Editing a minibinder against a Crp/Fnr family transcriptional regulator

The target is a Crp/Fnr family transcriptional regulator from unclassified Bacteroidota.

Target sequence: MSLFQSLTDGQLDKINESRFEIRFGAGETLIKQGGPLTHIACLTKGLVKIHIENHGGDCFIMSVVRPMTLIIGPGFLRDNRHHYTVTALTESSACFIQVESFKKVLEENSQFALDMIAFLNKKIIRHYQNIGNLAHKHMQGKLAETLIYLSEDVFQSQEFKSNLSRQDLAELTGLTKESVIRVLKEWKEEGIVDSNSDYFKILNKDSLLKIGRNG

Starting binder sequence: GWTLISKNAQKSEEDNRLAANFIAEDPDGKYHNITIAAPPLSPENIAENEEFLERFEEIIDEFEERGVDPEVIEELRETLEEMREEVEEVR

Co-folded model of the target and the binder:
């Protein structure tokens, strides 16, 4: 994991000494919103979604993440509680590190602390994009930005198997499932995005980008 | 009663450790997360792995007292017995 590249061999050894792995089946919960934050997680295999539920029962998926990535929420060094839920989309594995051990390494290694700030800022930028899309974009723009995000940030490919249901896409975009289905059908007919089940192929990236920007 | 949302208890092939992660919802909708792990399973670490087994059994007993589904409790006890066998093979 590139984030850990700034650690000394001794610091890596200390983390690895107490680090342990847990496997999760598809649909299983790794981290639950509201629960106590006692460990930092690092996703090592599979695919997970990071999501929240408000008091009205509405669900929103903030991100989809692939290995290798650190899963560390804002409860760390604040209230020591989880502020989002992490759920496996496929069979997944995560390593867990005690929060005290992780904090100690941050205190001892200023370059690692700077790398961590940069990592967290990248997550903040994603959240700003989510806010802007929810507040200002119309239906096609929301879905276009989401497919661009999946293509460029998550899968790094214009052709990918997302492992996301239409309901998951609805929660990722803030749209209804019916709207997601309708827009994807239109884009298939127009030759912009080919889709079948959870498989996607971006056929006309320039059109999709324009829809995302203008929507 | 309490409901288990996540009940992952296993030996990791990568690090050769017994570990368990449980997430439970109580009747008030509050979440409880219990994560336990042992050092790598080896002759030098048998005592610590036995401590893990004792803690895991205590957690199962607590879940049973809190009204977790009996079928889930039976599954957890089977996993505990499999882990006991793993520790005995190293002894």
């Amino acid at each position: 994991m590139s984030l850990f590249q700034s650690l000394t061999d001794g610091q890596l050894d200390k983390i690895n000494e107490s680090r342990f792995e847990i496997r999760f089946g598809a649909g299983e919960t790794l981290i639950k919103q509201g629960g106590p934050l006692t460990h930092i997680a690092c996703l090592t295999k599979g695919l997970v979604k990071i999501h929240i539920e408000n008091h009205g029962g509405d669900c929103f998926i903030m991100s989809v993440v692939r290995p290798m990535t650190l899963i560390i929420g804002p409860g760390f060094l604040r209230d020591n509680r989880h502020h989002y839920t992490v759920t496996a989309l496929t069979e997944s594995s995560a390593c867990f590190i005690q929060v005290e051990s992780f904090k100690k390494v941050l205190e001892e290694n200023s370059q690692f602390a700077l790398d961590m700030i940069a990592f967290l800022n990248k997550k903040i930028i994603r959240h700003y994009q989510n806010i802007g899309n929810l507040a200002h974009k119309h239906m096609q723009g929301k879905l276009a930005e989401t497919l661009i995000y999946l293509s460029e940030d998550v899968f790094q490919s214009q052709e990918f198997k997302s492992n996301l249901s239409r309901q998951d896409l609805a929660e990722l975009t803030g749209l209804t499932k019916e709207s997601v289905i309708r827009v994807l059908k239109e884009w298939k007919e127009e030759g912009i995005v080919d889709s079948n089940s959870d498989y996607f192929k971006i056929l006309n990236k320039d059109s999709l980008l324009k829809i995302g920007r203008n929507g | 009663g309490w409901t288990l949302i996540s009940k992952n208890a296993q030996k990791s092939e990568e690090d050769n450790r017994l570990a368990a992660n449980f997430i439970a919802e109580d009747p008030d909708g509050k979440y409880h997360n219990i994560t336990i792990a042992a050092p790598p399973l080896s002759p030098e670490n048998i005592a610590e792995n036995e401590e893990f087994l004792e803690r895991f059994e205590e957690i199962i007993d607590e879940f049973e007292e809190r009204g977790v589904d009996p079928e889930v409790i039976e599954e957890l006890r089977e996993t505990l017995e499999e882990m006991r066998e793993e520790v005995e093979e190293v002894r």

All structures and outcomes here are computed predictions rather than measurements, and real binding may differ.

1. What is your best estimate: does T35L strengthen, weaken or preserve binding? Prediction: Strengthens it greatly, by this estimate. On the binder's third strand, Thr35 rests against target Phe20 and His39. Leucine keeps both and also reaches target Phe96, so a longer, nonpolar side chain probably suits this aromatic patch. This variant replaces the starting design as the reference, the best design so far, on which new variants are built and against which they are judged.

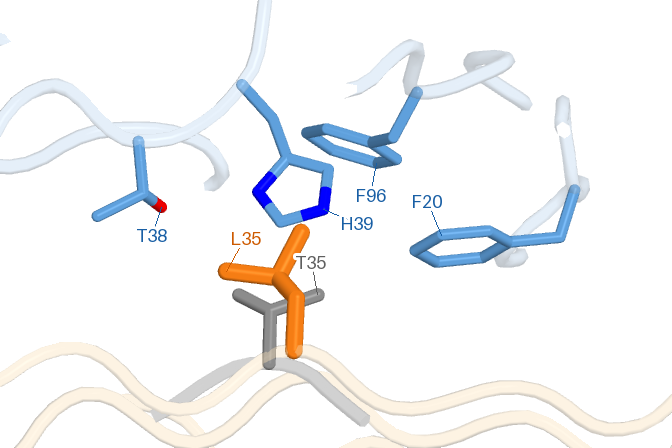
T35L beside target Phe20, His39 and Phe96, with the old side chain gray, the new one orange and target residues blue. In every panel, a dashed line is a polar contact in that particular model; the description keeps to bonds found in a majority of the models.

2. Does N33E sacrifice binding strength? Prediction: Yes, modelled strength is sacrificed. Both asparagine and glutamate at this third-strand position lie against target Pro36, and binder Asn21 gains contact with target Phe24. The contacts do not explain the loss, though a charge may be unwelcome beside the nonpolar proline ring. The reference keeps Asn33.

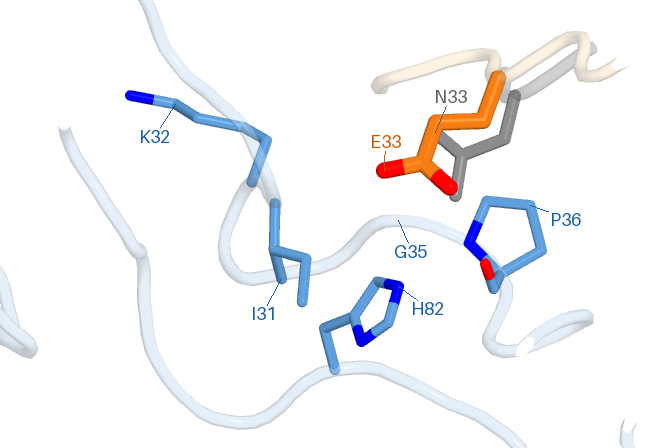
N33E with target Lys32, Gly35 and Pro36.

3. In your view, is the variant with I5M and D15S a gain or a loss for binding? Prediction: Seemingly a large loss. On the first strand, Met5 contacts target Lys32, whereas Ile5 contacts target Thr29. In the binder's loop, Asp15 hydrogen bonds to the backbone of target Glu21, but serine only grazes that residue and Phe20. Losing this bond may matter, although the edits cannot be judged separately. Neither is kept.

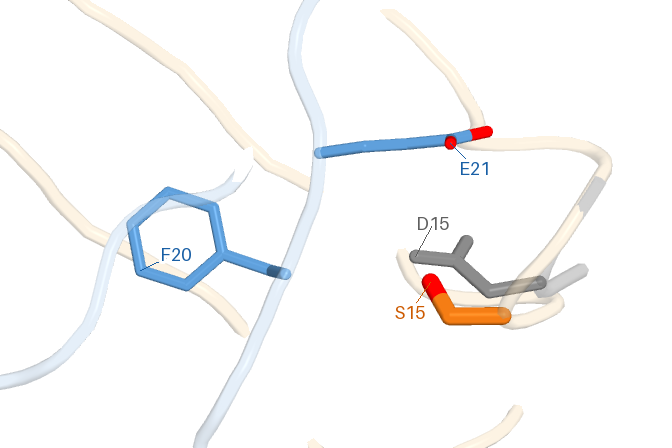
D15S with target Phe20 and Glu21.

4. Would you expect Q10W to strengthen, weaken or preserve binding? Prediction: Weakens it greatly, by this estimate. Gln10, on the first strand, lies against target Ile22 and Arg23 and hydrogen bonds to the Arg23 backbone. Tryptophan keeps the packing but loses the bond, and binder Glu14 loses contact with target Glu21. Bulk appears to be a poor substitute for a well-placed amide, and Gln10 stays.

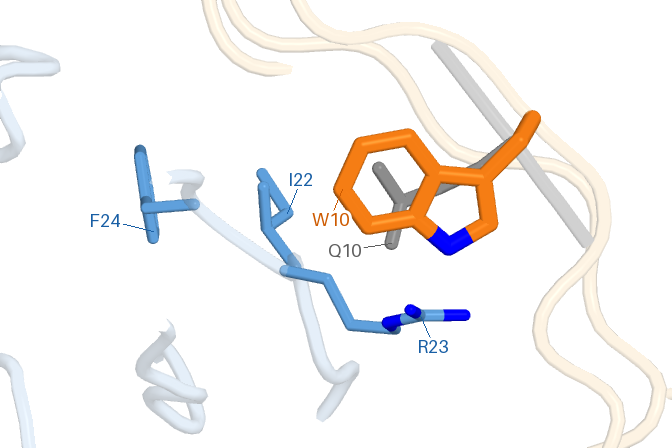
Q10W with target Ile22, Arg23 and Phe24.

5. Does A37S cost binding strength? Prediction: No, computed strength is about the same. Alanine and serine both sit against target Phe20 from the third strand. The added hydroxyl seems tolerable, perhaps because the side chain remains small. With no clear gain, the reference retains Ala37.

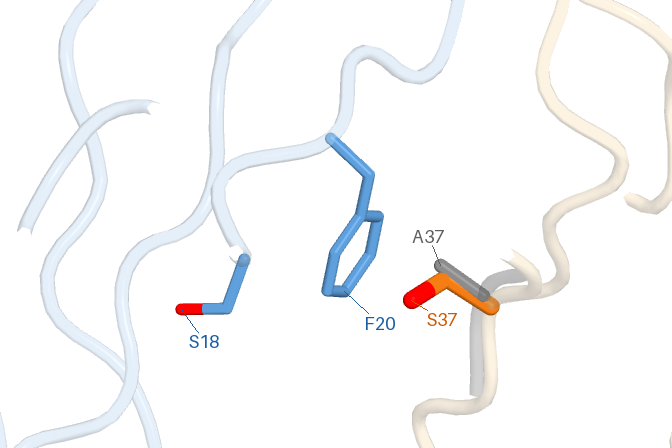
A37S with target Ser18 and Phe20.

6. Would you call the I23F variant a gain or a loss for binding? Prediction: Seemingly a large loss. Ile23, on the second strand, contacts target Ile31 and Lys32, and phenylalanine meets the same residues. The ring adds bulk without finding a new partner, but the contacts alone do not account for so steep a drop. The edit is dropped.

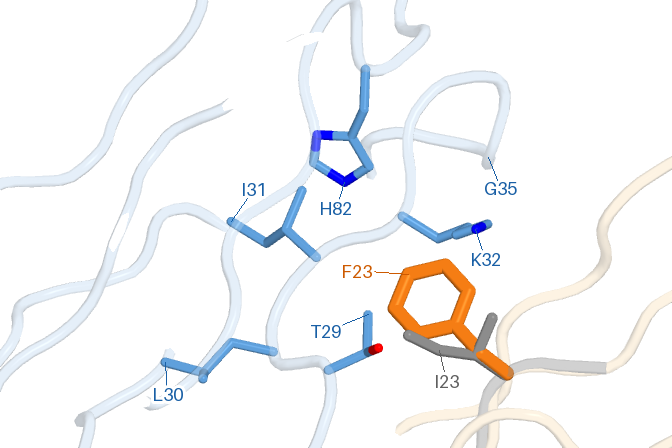
I23F with target Leu30, Ile31, Lys32 and His82.

7. By your estimate, does Y31F strengthen, weaken or preserve binding? Prediction: Roughly preserves it, as modelled. With or without its hydroxyl, this third-strand ring lies against target Lys32 and Gly34. That suggests the ring supplies the useful contact and the hydroxyl adds little. The reference keeps Tyr31.

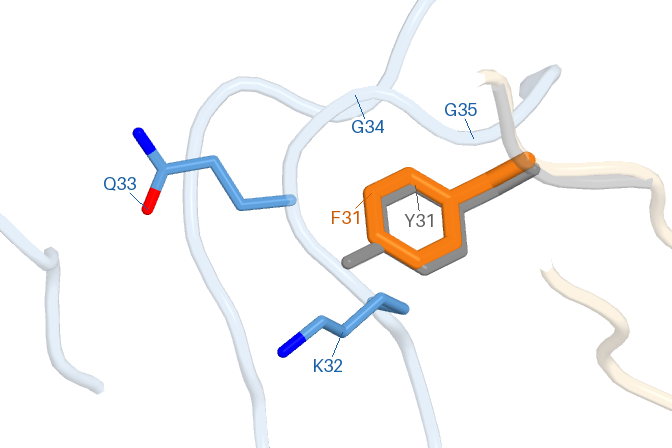
Y31F with target Lys32, Gln33 and Gly34.

8. Is binding strength sacrificed by A19L? Prediction: Yes, predicted strength falls sharply. Ala19, on the second strand, sits against target Phe20, and leucine also reaches target Ile22. Elsewhere, binder Asn8 and Ser12 lose their hydrogen bonds to target Glu28 and Glu21, respectively, while binder Glu13 and Glu14 gain salt bridges to target Arg23 and Arg19. The larger side chain may shift the neighbouring strand at a cost the new charge pairs cannot repay. Ala19 stays.

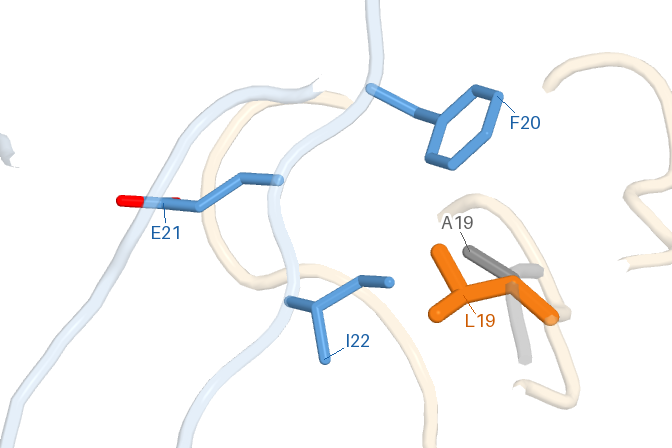
A19L with target Phe20, Glu21 and Ile22.

9. Is the I36Y variant a gain or a loss for binding, in your view? Prediction: Seemingly a gain. Isoleucine and tyrosine at this third-strand position both make only glancing contact with target Phe20, so direct contacts do not explain the result. Binder Ala19 now also meets target Ile22, which may reflect an indirect adjustment of the fit. I36Y joins T35L in the reference.

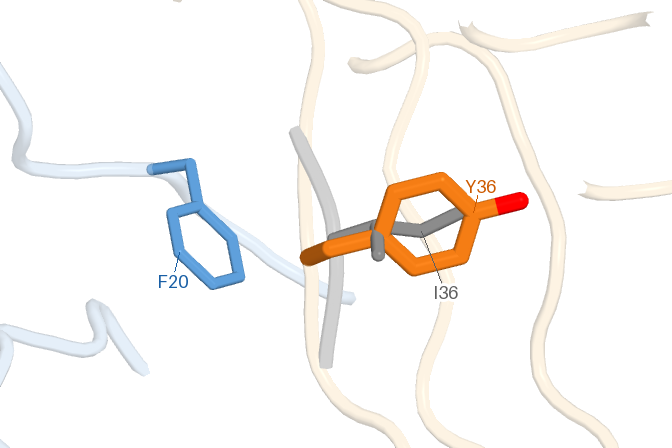
I36Y with target Phe20.

10. Do Q10E and L35Q together strengthen, weaken or preserve binding? Prediction: They weaken it greatly, by this estimate. The variant cannot be placed reliably on the target, so its contacts are unknown. In the reference, Gln10 bonds to the backbone of target Arg23, and Leu35 meets target Phe20, His39 and Phe96. Glutamate lacks glutamine's hydrogen bond donor, while Gln35 makes a nonpolar position polar. Either could be responsible, and neither is kept.

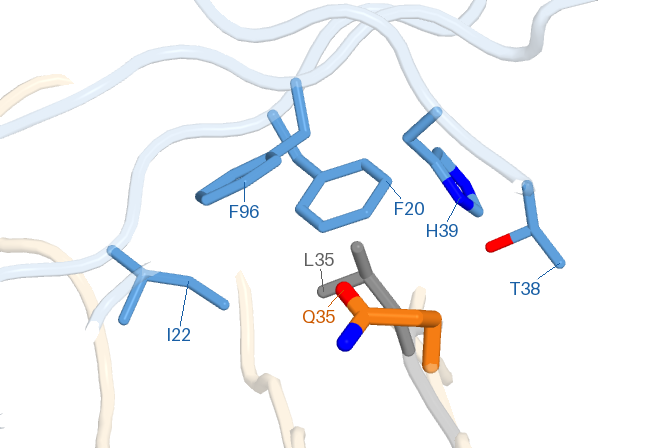
L35Q, with the variant laid onto the earlier design's pose, near target Phe20, His39 and Phe96.

11. Do N21L and I23W sacrifice binding strength? Prediction: No, modelled strength improves. Both lie on the second strand. Leu21 gives up asparagine's hydrogen bond to the backbone of target Leu30 and settles against target Ile22, Phe24 and Phe96. Trp23 now bonds to that backbone, keeps isoleucine's contacts with target Ile31 and Lys32, and extends to Gly35, Pro36 and His82. Its ring NH is a donor that phenylalanine lacks, which may explain the contrast with I23F, but neither edit can be credited alone. Both enter the reference.

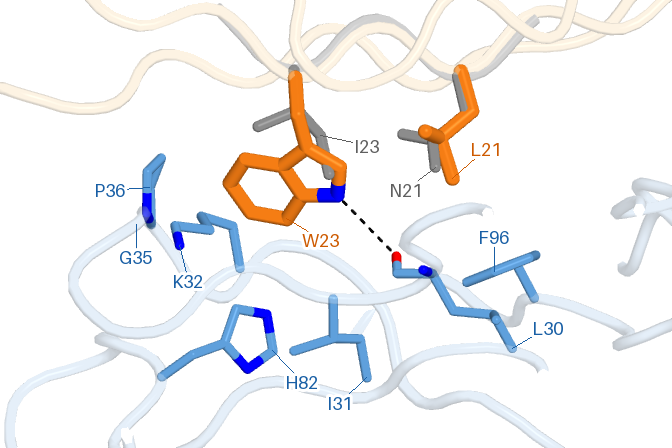
N21L and I23W with target Leu30, Ile31, Lys32, Pro36, His82 and Phe96.

12. Would you judge the variant with R17F and A19H a gain or a loss for binding? Prediction: Seemingly a large loss. On the second strand, Arg17 hydrogen bonds to the backbones of target Glu17 and Arg19 and leans on Phe20. Phenylalanine's side chain cannot make such bonds and finds no stable contact. His19 meets target Ile22 instead of Phe20, and packing along the binder's first strand thins. Lost bonds and crowding may both contribute. The reference is unchanged.

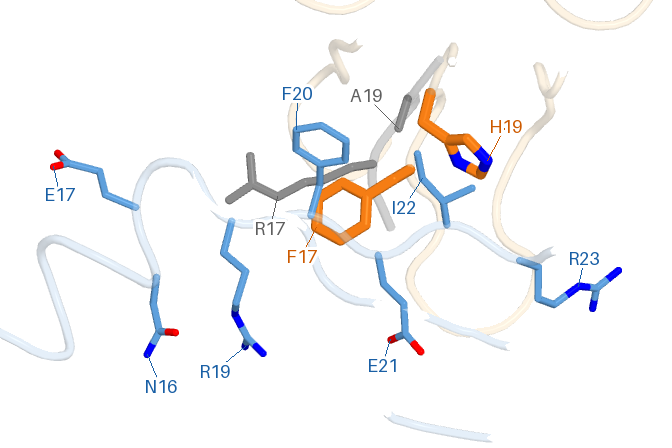
R17F and A19H with target Glu17, Arg19, Phe20 and Ile22.

13. What is your estimate for A19E: stronger, weaker or preserved binding? Prediction: Much weaker, as computed. Glutamate trades alanine's contact with target Phe20 for one with Ile22. Binder Gln10 loses contact with target Ile22, and binder Ser12 and Arg17 lose hydrogen bonds to target Glu21 and Glu17, respectively. Since nonpolar leucine also fares badly here, size is a likelier common cause than charge. Ala19 is retained.

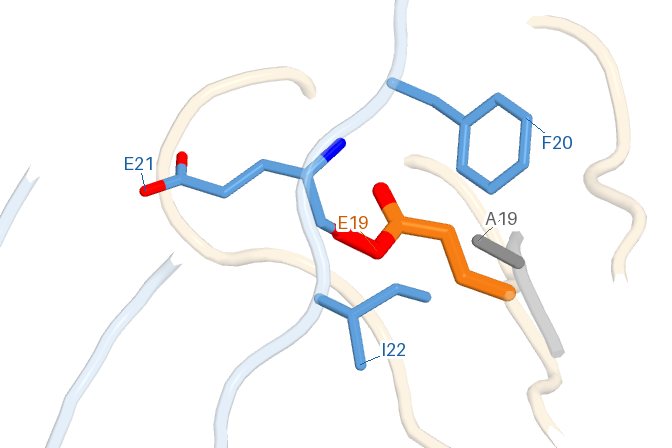
A19E with target Phe20, Glu21 and Ile22.

14. Do A20V and Y31S give up binding strength? Prediction: Yes, expected strength falls. Position 20, on the second strand, only skims target Ile22 as either alanine or valine. Ser31 merely brushes the target loop from Lys32 to Pro36, where tyrosine rests on Lys32 and Gly34. Binder Trp23 also exchanges packing against target Pro36 for Leu30. Removing the ring is a plausible cause, though valine's role is not isolated. Both edits are dropped.

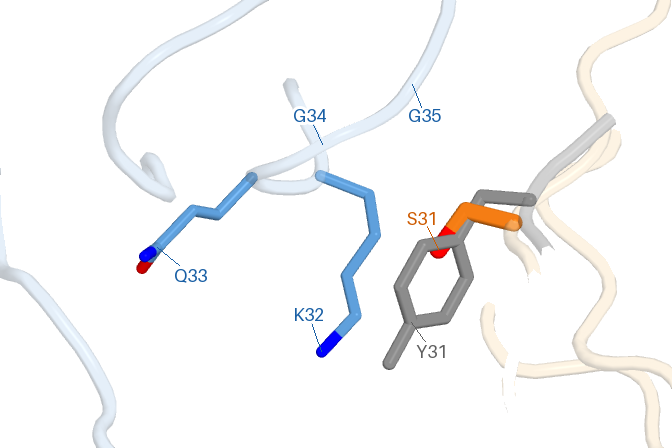
Y31S with target Lys32, Gln33, Gly34 and Gly35.

15. Do you see the D15L variant as a gain or a loss for binding? Prediction: Seemingly a large loss. No dependable bound arrangement emerges, so leucine's contacts cannot be described. Its side chain cannot reproduce the hydrogen bond from binder Asp15 to the backbone of target Glu21. Together with the earlier variant containing D15S, this suggests that the bond helps anchor the binder's loop. Asp15 stays.

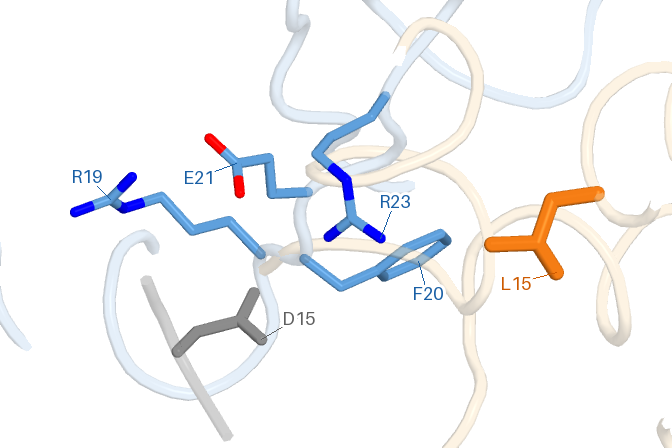
D15L, with the variant laid onto the earlier design's pose, near target Arg19, Phe20, Glu21 and Arg23.

16. Would W23I with L35Q strengthen, weaken or preserve binding? Prediction: Weaken it, by this estimate. Ile23 still contacts target Ile31 and Lys32 but lacks tryptophan's bond to Leu30 and its reach to Gly35, Pro36 and His82. Gln35 stays against target His39 and hydrogen bonds to it, yet loses Phe20 and Phe96. Binder Asn33 gains a bond to the backbone of target Pro36. The new bonds apparently do not offset the combined losses, and neither edit is kept.

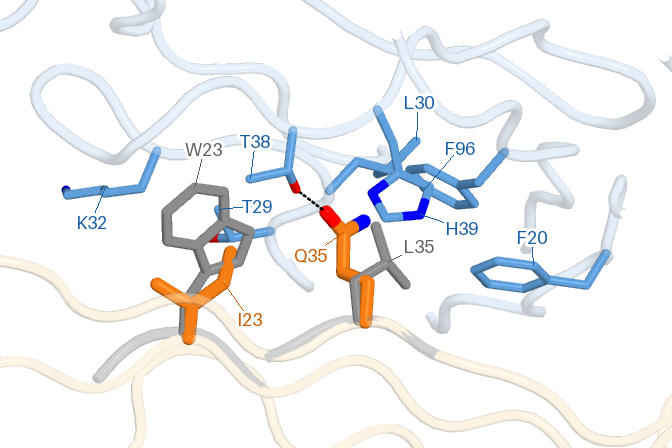
W23I and L35Q with target Phe20, Leu30, Lys32, His39 and Phe96.

17. Does A37F sacrifice binding strength? Prediction: Yes, computed strength is sacrificed. Phenylalanine keeps alanine's contact with target Phe20 and adds Ser18, but binder Arg17 loses its bonds to the backbones of target Glu17 and Arg19, along with its contact with Phe20. The ring probably displaces the arginine, which would fit the tolerance for small serine here. The reference keeps Ala37.

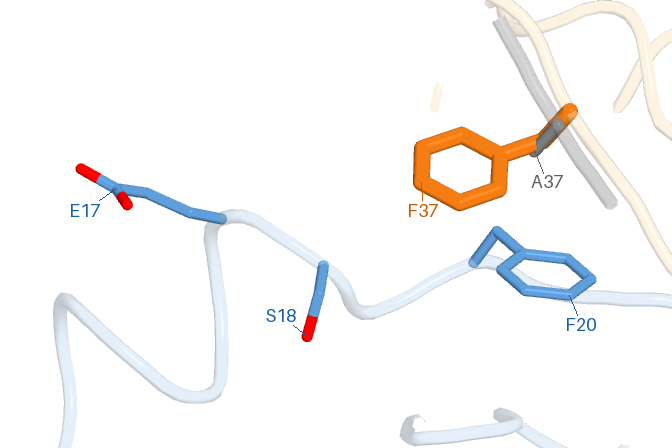
A37F with target Glu17, Ser18 and Phe20.

The best design overall is variant 11, which carries N21L, I23W, T35L and I36Y. It is predicted to bind far better than the starting design, and its interface is modelled with confidence.

Final binder sequence: GWTLISKNAQKSEEDNRLAALFWAEDPDGKYHNILYAAPPLSPENIAENEEFLERFEEIIDEFEERGVDPEVIEELRETLEEMREEVEEVR

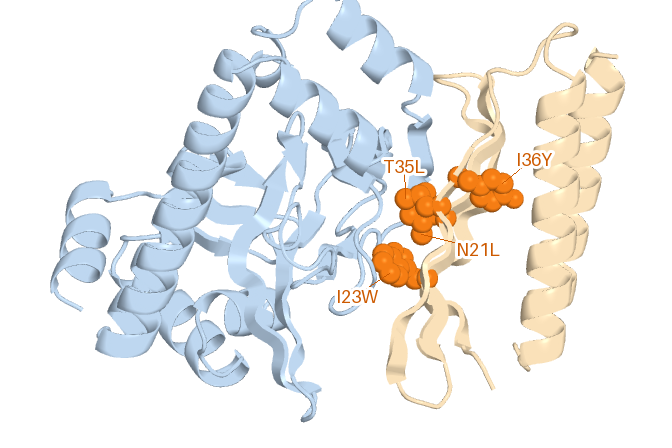
The whole final complex, with the target pale blue, the binder pale orange and the side chains changed by N21L, I23W, T35L and I36Y as orange spheres.

The predictions favor a binder that covers target Phe20, Ile22, Phe24 and Phe96 with nonpolar side chains, here Leu35 and Leu21. Along the target loop from Leu30 to Pro36, they favor binder Trp23, which combines broad packing with a backbone hydrogen bond, although its gain is seen only together with Leu21. Tyrosine or phenylalanine serves at binder position 31, and tyrosine is preferred to isoleucine at 36 for reasons the contacts leave unclear.

Around this packing, the predictions favor keeping binder Gln10, Asp15 and Arg17, polar residues that hydrogen bond to the target's backbone. They also favor small side chains facing target Phe20: alanine at binder position 19, and alanine or serine at 37. The changes to avoid are added bulk at those small positions, removal of the backbone-bonding groups, phenylalanine at 23, glutamate at 33 and probably a polar residue at 35. A new contact appears to be worth little if it dislodges the hydrogen bonds nearby.